# Shaping a minibinder against GemA

The starting design is a 77-residue minibinder that rests all three of its helices against a largely helical surface of the bacterial regulatory protein GemA. All structures and shifts in binding described here are computed, and none is measured.

Target sequence: MITPAQIALVHLAKKHLGWNEEMYRAVLYKLGGVESAKDLDQGGFALVMEYATSFGFRSDWTKRTYGKRPGMATPKQVDLIRDLWREWSGADDDAALNKWLDRHYKVAALRFATSEVASKAITGLRSMIQRRKRGKTAAGGP

Starting design: SEDEYEDFNQEEYKLLFNLVLEIMEDLYYEHQKENGKEVVSFNSFLFGEKDPEEFKLFDRFFKEALKAAVKIVKALR

The predicted pose of the binder on its target:
């Protein structure tokens, strides 16, 4: 069951996209398996919102996270890897990230990372960031 | 609260939705910064599984964002 705030956001998404009642019910049925927004579960809410945002403000996020793909890095893993890379490198630079992934995990681009590789990359990036932070804070020690 | 924007035209609804999300994002990152929490993106927060505390934050940020966004859109009329 989704919360009242989540229901309200779905209704705003409907208004944002100008869905008539027929289209709205089709989206709820096809993506959420329900006839009413109040009956969505959390997974259905996410699918409806991913679709609604694909036409505007959040469409870049969906394209950059590649959506749900069985066995591959999840949207959350992809998004986190990019956040960690930005923290480590100082830039949102896919070419540099892909080169780093290729060198360390033999994956030509983030799009091609499995869920397992993505998990390892997250751990590696967090370790790199932590080691740099310790070095800078301690001026080389301990 | 629902009734305060029921008569918006399509352009106003587009602006409202985008403002709500933008303001929610700002509130989220300010909250994370203030509490020294590990960085999880706003989009992961928005679309991902939430624990009970995260549901409370979502509700709070949404209510605050909607109130502010409605005022902004009405001021532009």
């Amino acid at each position: 069951m989704i919360t009242p705030a989540q229901i309200a956001l779905v209704h705003l998404a409907k208004k944002h996209l100008g869905w008539n009642e027929e289209m709205y019910r089709a989206v709820l049925y096809k993506l959420g398996g329900v006839e009413s927004a109040k009956d969505l579960d959390q997974g259905g809410f996410a699918l409806v919102m991913e679709y609604a945002t694909s036409f505007g403000f959040r469409s870049d996020w969906t394209k950059r996270t590649y959506g749900k793909r069985p066995g591959m890095a999840t949207p959350k893993q992809v998004d986190l890897i990019r956040d960690l890379w930005r923290e480590w490198s100082g830039a949102d630079d896919d070419a540099a990230l892909n080169k780093w992934l290729d060198r360390h995990y033999k994956v030509a681009a983030l799009r091609f990372a499995t869920s397992e590789v993505a998990s390892k990359a997250i751990t590696g990036l967090r370790s790199m960031i932590q080691r740099r932070k310790r070095g800078k804070t301690a001026a080389g020690g301990p | 609260s629902e009734d305060e924007y029921e008569d918006f035209n399509q352009e106003e609804y587009k602006l409202l939705f985008n403002l709500v999300l933008e303001i929610m994002e700002d509130l989220y990152y300010e909250h994370q910064k203030e509490n020294g929490k590990e960085v999880v993106s706003f989009n992961s927060f928005l679309f991902g599984e939430k624990d009970p505390e995260e549901f409370k934050l979502f509700d709070r940020f949404f209510k605050e964002a909607l109130k502010a966004a409605v005022k902004i859109v009405k001021a532009l009329r």

From binder helix 1, F17 settles among the target's L9, L12, A13, H16, M49 and T53, while E25 forms a salt bridge with target R58. Helix 2 lies along the target's A46, M49, E50, R58 and W61 and reaches its D79. Helix 3 sets F55, F58 and F62 against the target's N-terminal region. Each variant is built on, and compared with, the working design, meaning the best one so far.

## Helix 2 and its surroundings

What does F47->W do in the binder's second helix?

Predicted affinity stays about the same. Phenylalanine lies against the target's A46, M49 and E50. Tryptophan keeps those neighbors and also reaches target F45, with the binder settling into a different position. The larger ring finds extra surface for no evident gain, and the working design keeps F47.

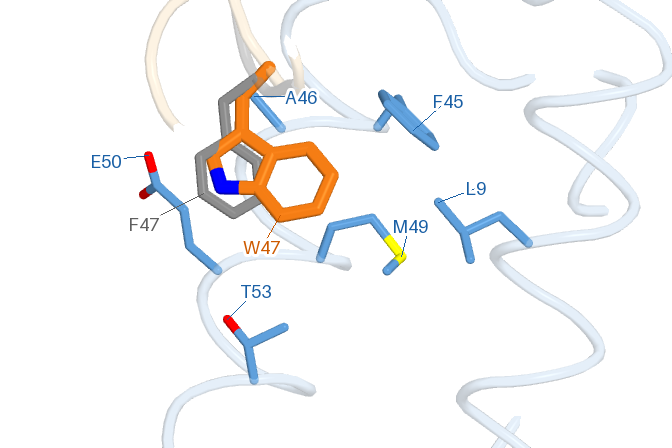
F47->W near target F45, A46, M49 and E50, with the old binder overlaid on the new pose, the old side chain gray, the new one orange and target residues blue. These views use one predicted model apiece and draw its polar contacts as dashes; the discussion ignores those that don't recur across predictions.

How does the binder respond to I23->K in helix 1?

This variant is predicted to bind more tightly and becomes the working design. Neither residue makes lasting contact with GemA, so the contacts offer no explanation. Lysine generally suits a water-exposed helical position better than isoleucine, which may be the benefit here.

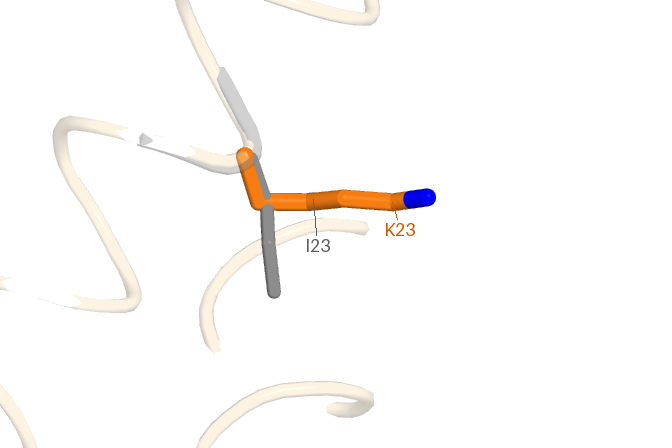
I23->K, with the old binder overlaid on the new pose and no target residue near enough to show.

What comes of N43->R in helix 2?

The change is expected to enhance affinity and is carried forward. Asparagine leans against target W61. Arginine preserves that contact and adds salt bridges to target E50 and D79, probably because it has both the length and the positive charge to engage them. Elsewhere, binder V39 now meets target E87, and binder F42 meets target W61.

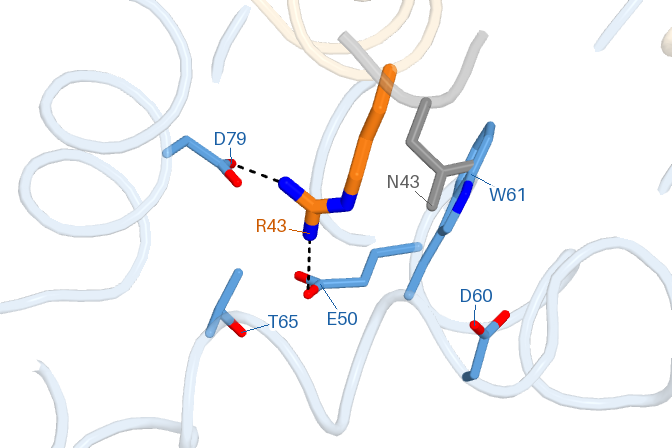
N43->R among target E50, W61, T65 and D79.

Does V39->I, in the loop before helix 2, alter binding?

The computed effect is negligible, and valine stays. Valine rests against target E87, whereas isoleucine only grazes target D83, R86 and E87. Binder R43 gains a hydrogen bond to the backbone of target W61, but the added carbon at position 39 seems to find little use on this charged surface.

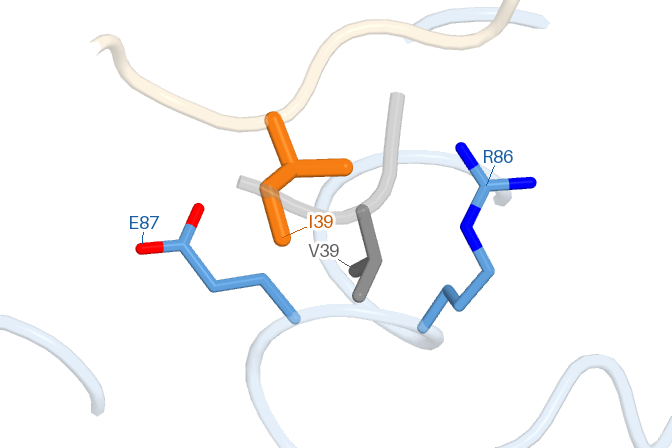
V39->I beside target R86 and E87.

## The surface around GemA's first helix

What happens with D59->V in the binder's third helix?

It is computed to be strongly unfavorable, so aspartate remains. Both side chains touch target A5, leaving the loss unexplained by the contacts. Valine's branched shape is a poor fit for helices, and it lacks aspartate's ability to accept hydrogen bonds; either could matter.

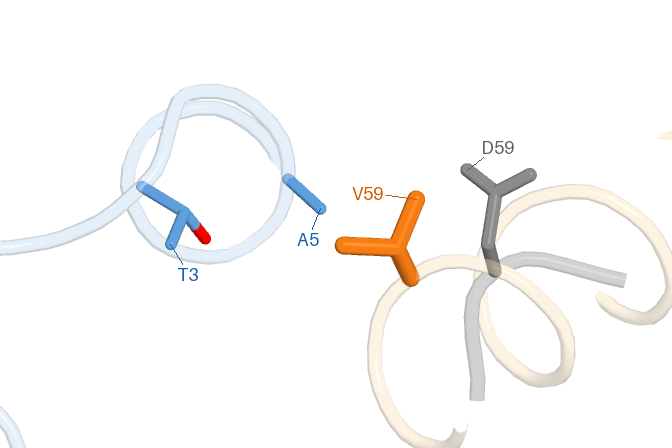
D59->V next to target T3 and A5.

How does F17->D in helix 1 fare?

The variant is predicted to bind far more weakly and is set aside. The phenylalanine ring occupies a mostly hydrophobic pocket lined by target L9, L12, A13, H16, M49 and T53. With aspartate, the binder cannot be placed reliably on GemA. A short, charged group would presumably leave the pocket unfilled and be costly to strip of water.

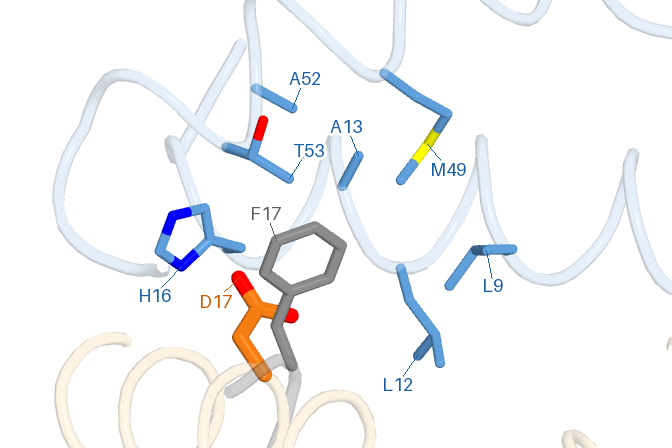
F17->D, with the variant overlaid on the earlier pose, among target L9, L12, A13, H16, M49 and T53.

What about F58->K in helix 3?

A sharp reduction in affinity is expected, and F58 is retained. Its ring covers target A5 and Q6, while the lysine variant yields no trustworthy bound arrangement. A flexible chain with a charged tip is probably a poor substitute for a flat, nonpolar face against this helix.

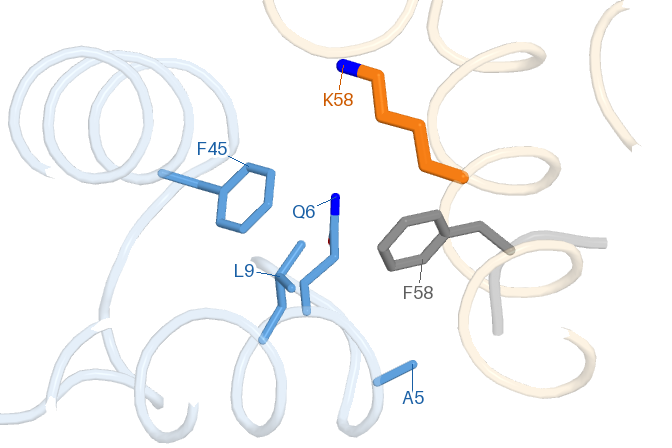
F58->K near target A5, Q6, L9 and F45.

One turn along, what is the effect of F62->I?

This variant is predicted to bind much more weakly and is dropped. Phenylalanine spans target A5, A8, L9 and L12; isoleucine touches A5, Q6 and L9, giving up A8 and L12.

The neighbors rearrange too. Binder L21 loses target L9, binder F55 loses target T3, and binder F58 trades target A5 for F45. Binder L16 comes against target L12 and binder D59 hydrogen-bonds to target T3, without making up the difference. Hydrophobicity alone appears insufficient at position 62, where the ring's reach and shape may hold the patch in register.

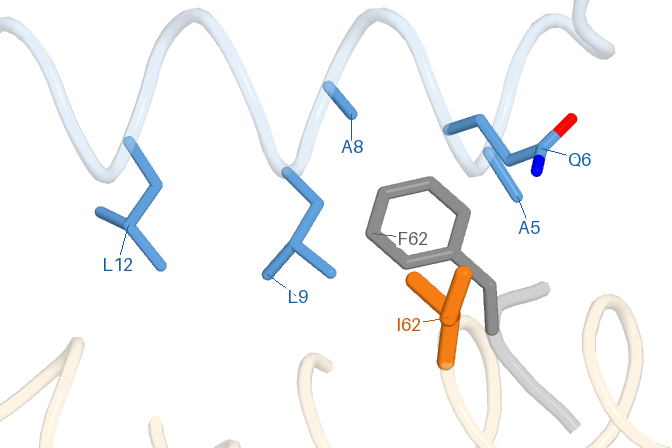
F62->I against target A5, Q6, A8, L9 and L12.

## The binder's outer surface and the flanks of the interface

What does L76->K do at the end of the binder's third helix?

It is computed to be favorable and joins the working design. Neither leucine nor lysine holds a contact with the target, so any explanation is indirect. As at binder position 23, a charged side chain may be more at home in solvent than a greasy one.

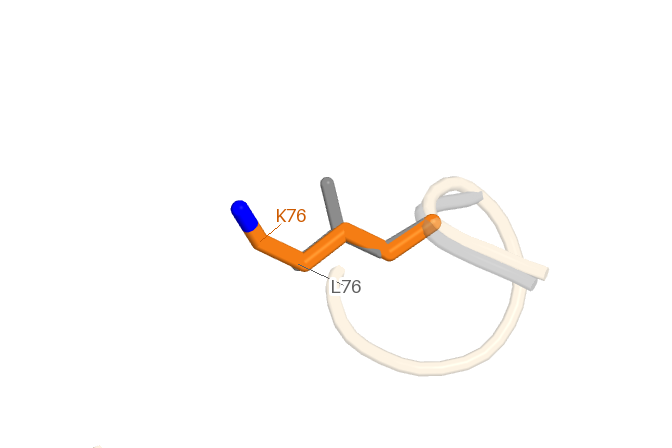
L76->K, with the old binder overlaid on the new pose and no target residue within drawing range.

How does D26->N in helix 1 compare?

Predicted binding is essentially unchanged, and the variant is not adopted. Neither aspartate nor asparagine engages GemA consistently, which fits the small consequence of removing this negative charge.

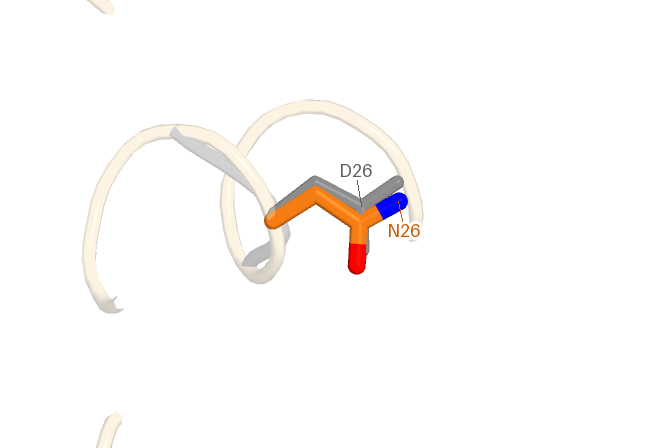
D26->N, with the old binder overlaid on the new pose and no target residue close enough to appear.

What follows when L21->R, R43->Q and S44->F are made together?

The combination is expected to reduce affinity greatly, and none of it is kept. Binder L21 had nestled against target L9 and F57, but arginine finds no stable partner. Glutamine at 43 gives up the salt bridges to target E50 and D79 and the hydrogen bond to the backbone of W61, a residue it now merely brushes. Phenylalanine at 44 exchanges serine's hydrogen bond to target D83 for contact with W61.

The binder also moves, its N18 leaving target F57 and its F42 leaving target W61. Losing hydrophobic and polar pairings at once plausibly explains the result, but the blame cannot be assigned to any one change.

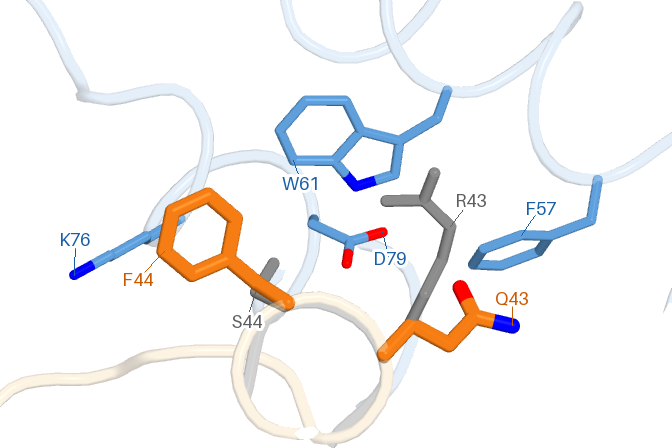
R43->Q and S44->F near target F57, W61, K76 and D79, with the old binder overlaid on the new pose.

What is the result of Q10->S in helix 1?

Affinity is predicted to hold about level, so glutamine stays. Q10 hydrogen-bonds to the backbone of target K15 and H16. The shorter serine loses those bonds, while the backbone of binder K14 gains one to target H16. That may compensate, or glutamine's bonds may be worth little in competition with water.

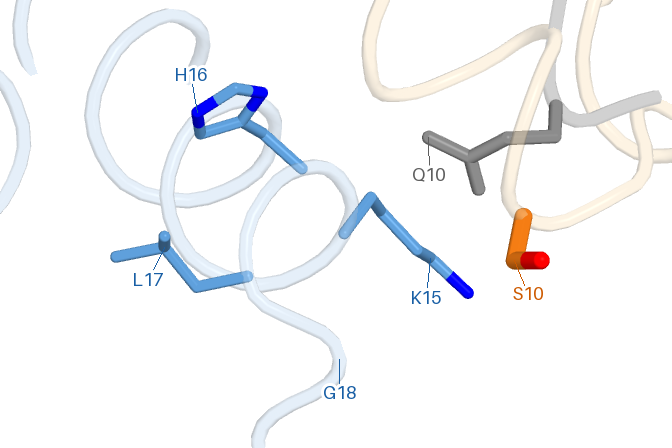
Q10->S beside target K15, H16, L17 and G18.

And N18->Q, farther along the same helix?

It is computed to be roughly neutral and is not carried forward. Either amide lies against target F57. Binder Y29 gains contact with target R86, but binder E38 comes near the similarly negative target E87, and these effects may offset each other.

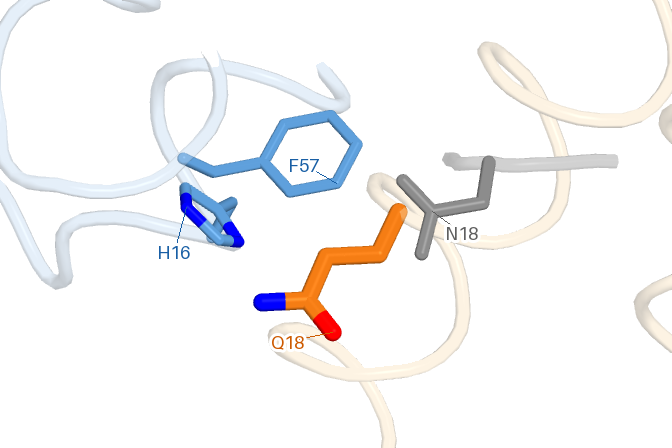
N18->Q near target H16 and F57.

## Nonpolar patches and charged borders

How does F62->N in helix 3 affect the design?

Much weaker binding is predicted, and phenylalanine remains. Its ring covers target A5, A8, L9 and L12, whereas the asparagine variant has no dependable placement on GemA. Taken with the isoleucine result, this suggests that the patch needs a side chain that is both broad and nonpolar.

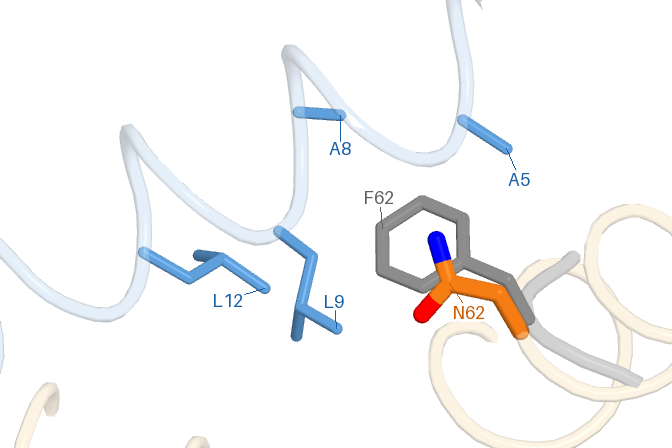
F62->N, with the variant overlaid on the earlier pose, facing target A5, A8, L9 and L12.

What do D26->N, F47->L and R60->E do in combination?

Together they are expected to enhance affinity, and all three enter the working design. Binder F47 by now touches target W61 as well as A46, M49 and E50; leucine keeps all but W61. Binder positions 26 and 60, in helices 1 and 3, have no persistent target partner before or after. D26->N was neutral alone, which points toward the other changes, but this variant cannot separate them.

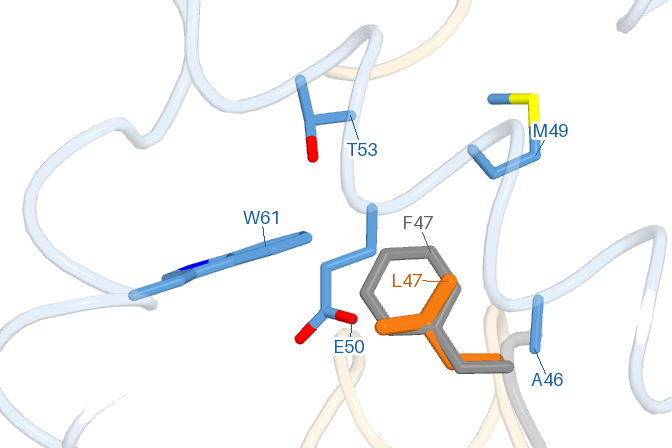
F47->L among target A46, M49, E50 and W61.

Where does K33->E in helix 1 lead?

The charge reversal is computed to be unfavorable, so lysine is kept. Binder K33 has no regular partner on GemA, while glutamate forms a salt bridge with target K63 in a repositioned complex. Binder S41 loses its hydrogen bonds to target D83, and binder V39 leaves target E87. Binder E22 pairs with target R86 but also approaches the negative target D79 and D92. The new salt bridges apparently do not repay the lost loop contacts and added repulsion.

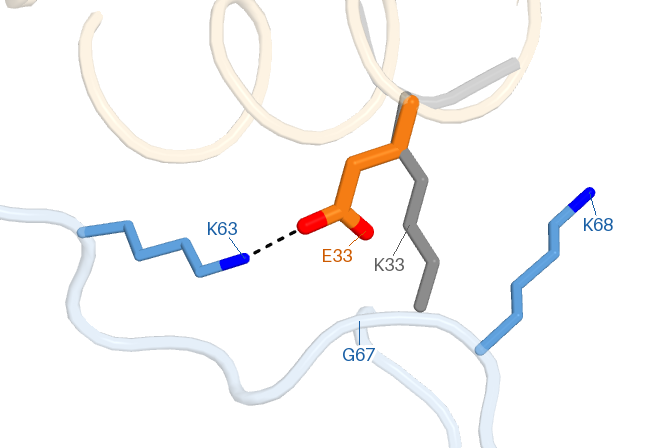
K33->E near target K63, G67 and K68, with the old binder overlaid on the new pose.

What does R43->D do in helix 2?

The variant is predicted to bind more weakly, and arginine stays. Aspartate still touches target W61 but loses T65 and the salt bridges to E50 and D79. Binder L21, V39 and S41 also lose contacts with target F57, E87 and D83, respectively. Along with arginine's earlier gain over asparagine, this suggests that the acidic site prefers a long, positive side chain.

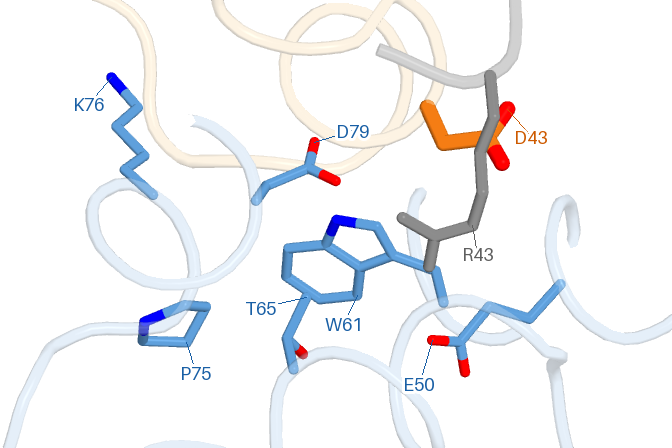
R43->D among target E50, W61, T65 and D79.

What happens when L47->F restores the original residue in helix 2?

The reversal is expected to reduce affinity, so leucine is retained. Both residues meet target A46, M49 and E50, and phenylalanine again adds W61. Because only position 47 differs, the variant indicates that leucine itself helps in this setting. The ring may crowd W61, though the contacts do not establish that. As with tryptophan earlier, touching more of the target brings no advantage.

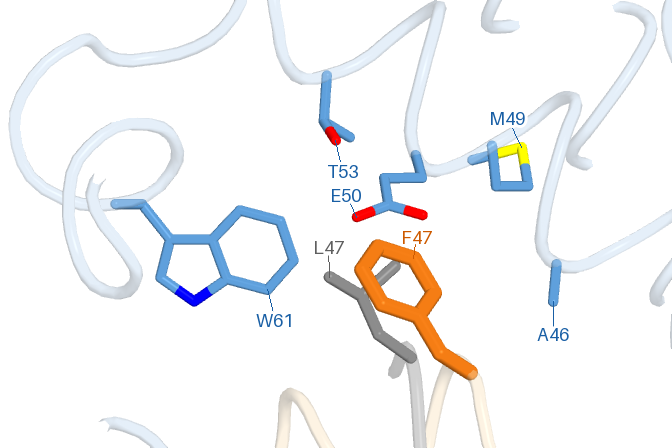
L47->F against target A46, M49, E50 and W61.

## The interface as a whole

The best design carries I23->K, D26->N, N43->R, F47->L, R60->E and L76->K. It is predicted to bind far more tightly than the starting design, and its interface is modelled with confidence.

Final design: SEDEYEDFNQEEYKLLFNLVLEKMENLYYEHQKENGKEVVSFRSFLLGEKDPEEFKLFDEFFKEALKAAVKIVKAKR

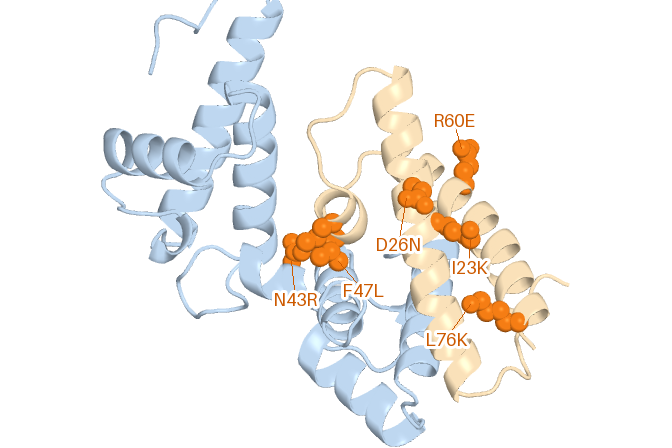
The whole final complex, with GemA pale blue, the binder pale orange and the side chains that differ from the start as orange spheres.

The predictions favor an aromatic core around GemA's first helix. Binder F17 fills the pocket by target L9, L12, A13, H16 and M49, binder F58 covers target A5 and Q6, and binder F62 spans target A5, A8, L9 and L12. The polar or charged replacements tried here are very costly, as is isoleucine at 62. Beside this core, aspartate is strongly preferred to valine at binder position 59, where it hydrogen-bonds to target T3 in the final complex.

On binder helix 2, they favor a long, positive side chain at 43 to reach target E50 and D79, and leucine over phenylalanine at 47. Nearby, binder S41 and S44 hydrogen-bond to target D83, though neither is tested alone. Binder positions 10, 18 and 39 tolerate the substitutions tried, and away from the target, lysine is preferred to the original hydrophobic residues at 23 and 76.

The predictions argue against giving up the core rings, placing a negative charge near target E50 and D79, or gaining an outlying salt bridge at the expense of the contacts around target D83 and E87.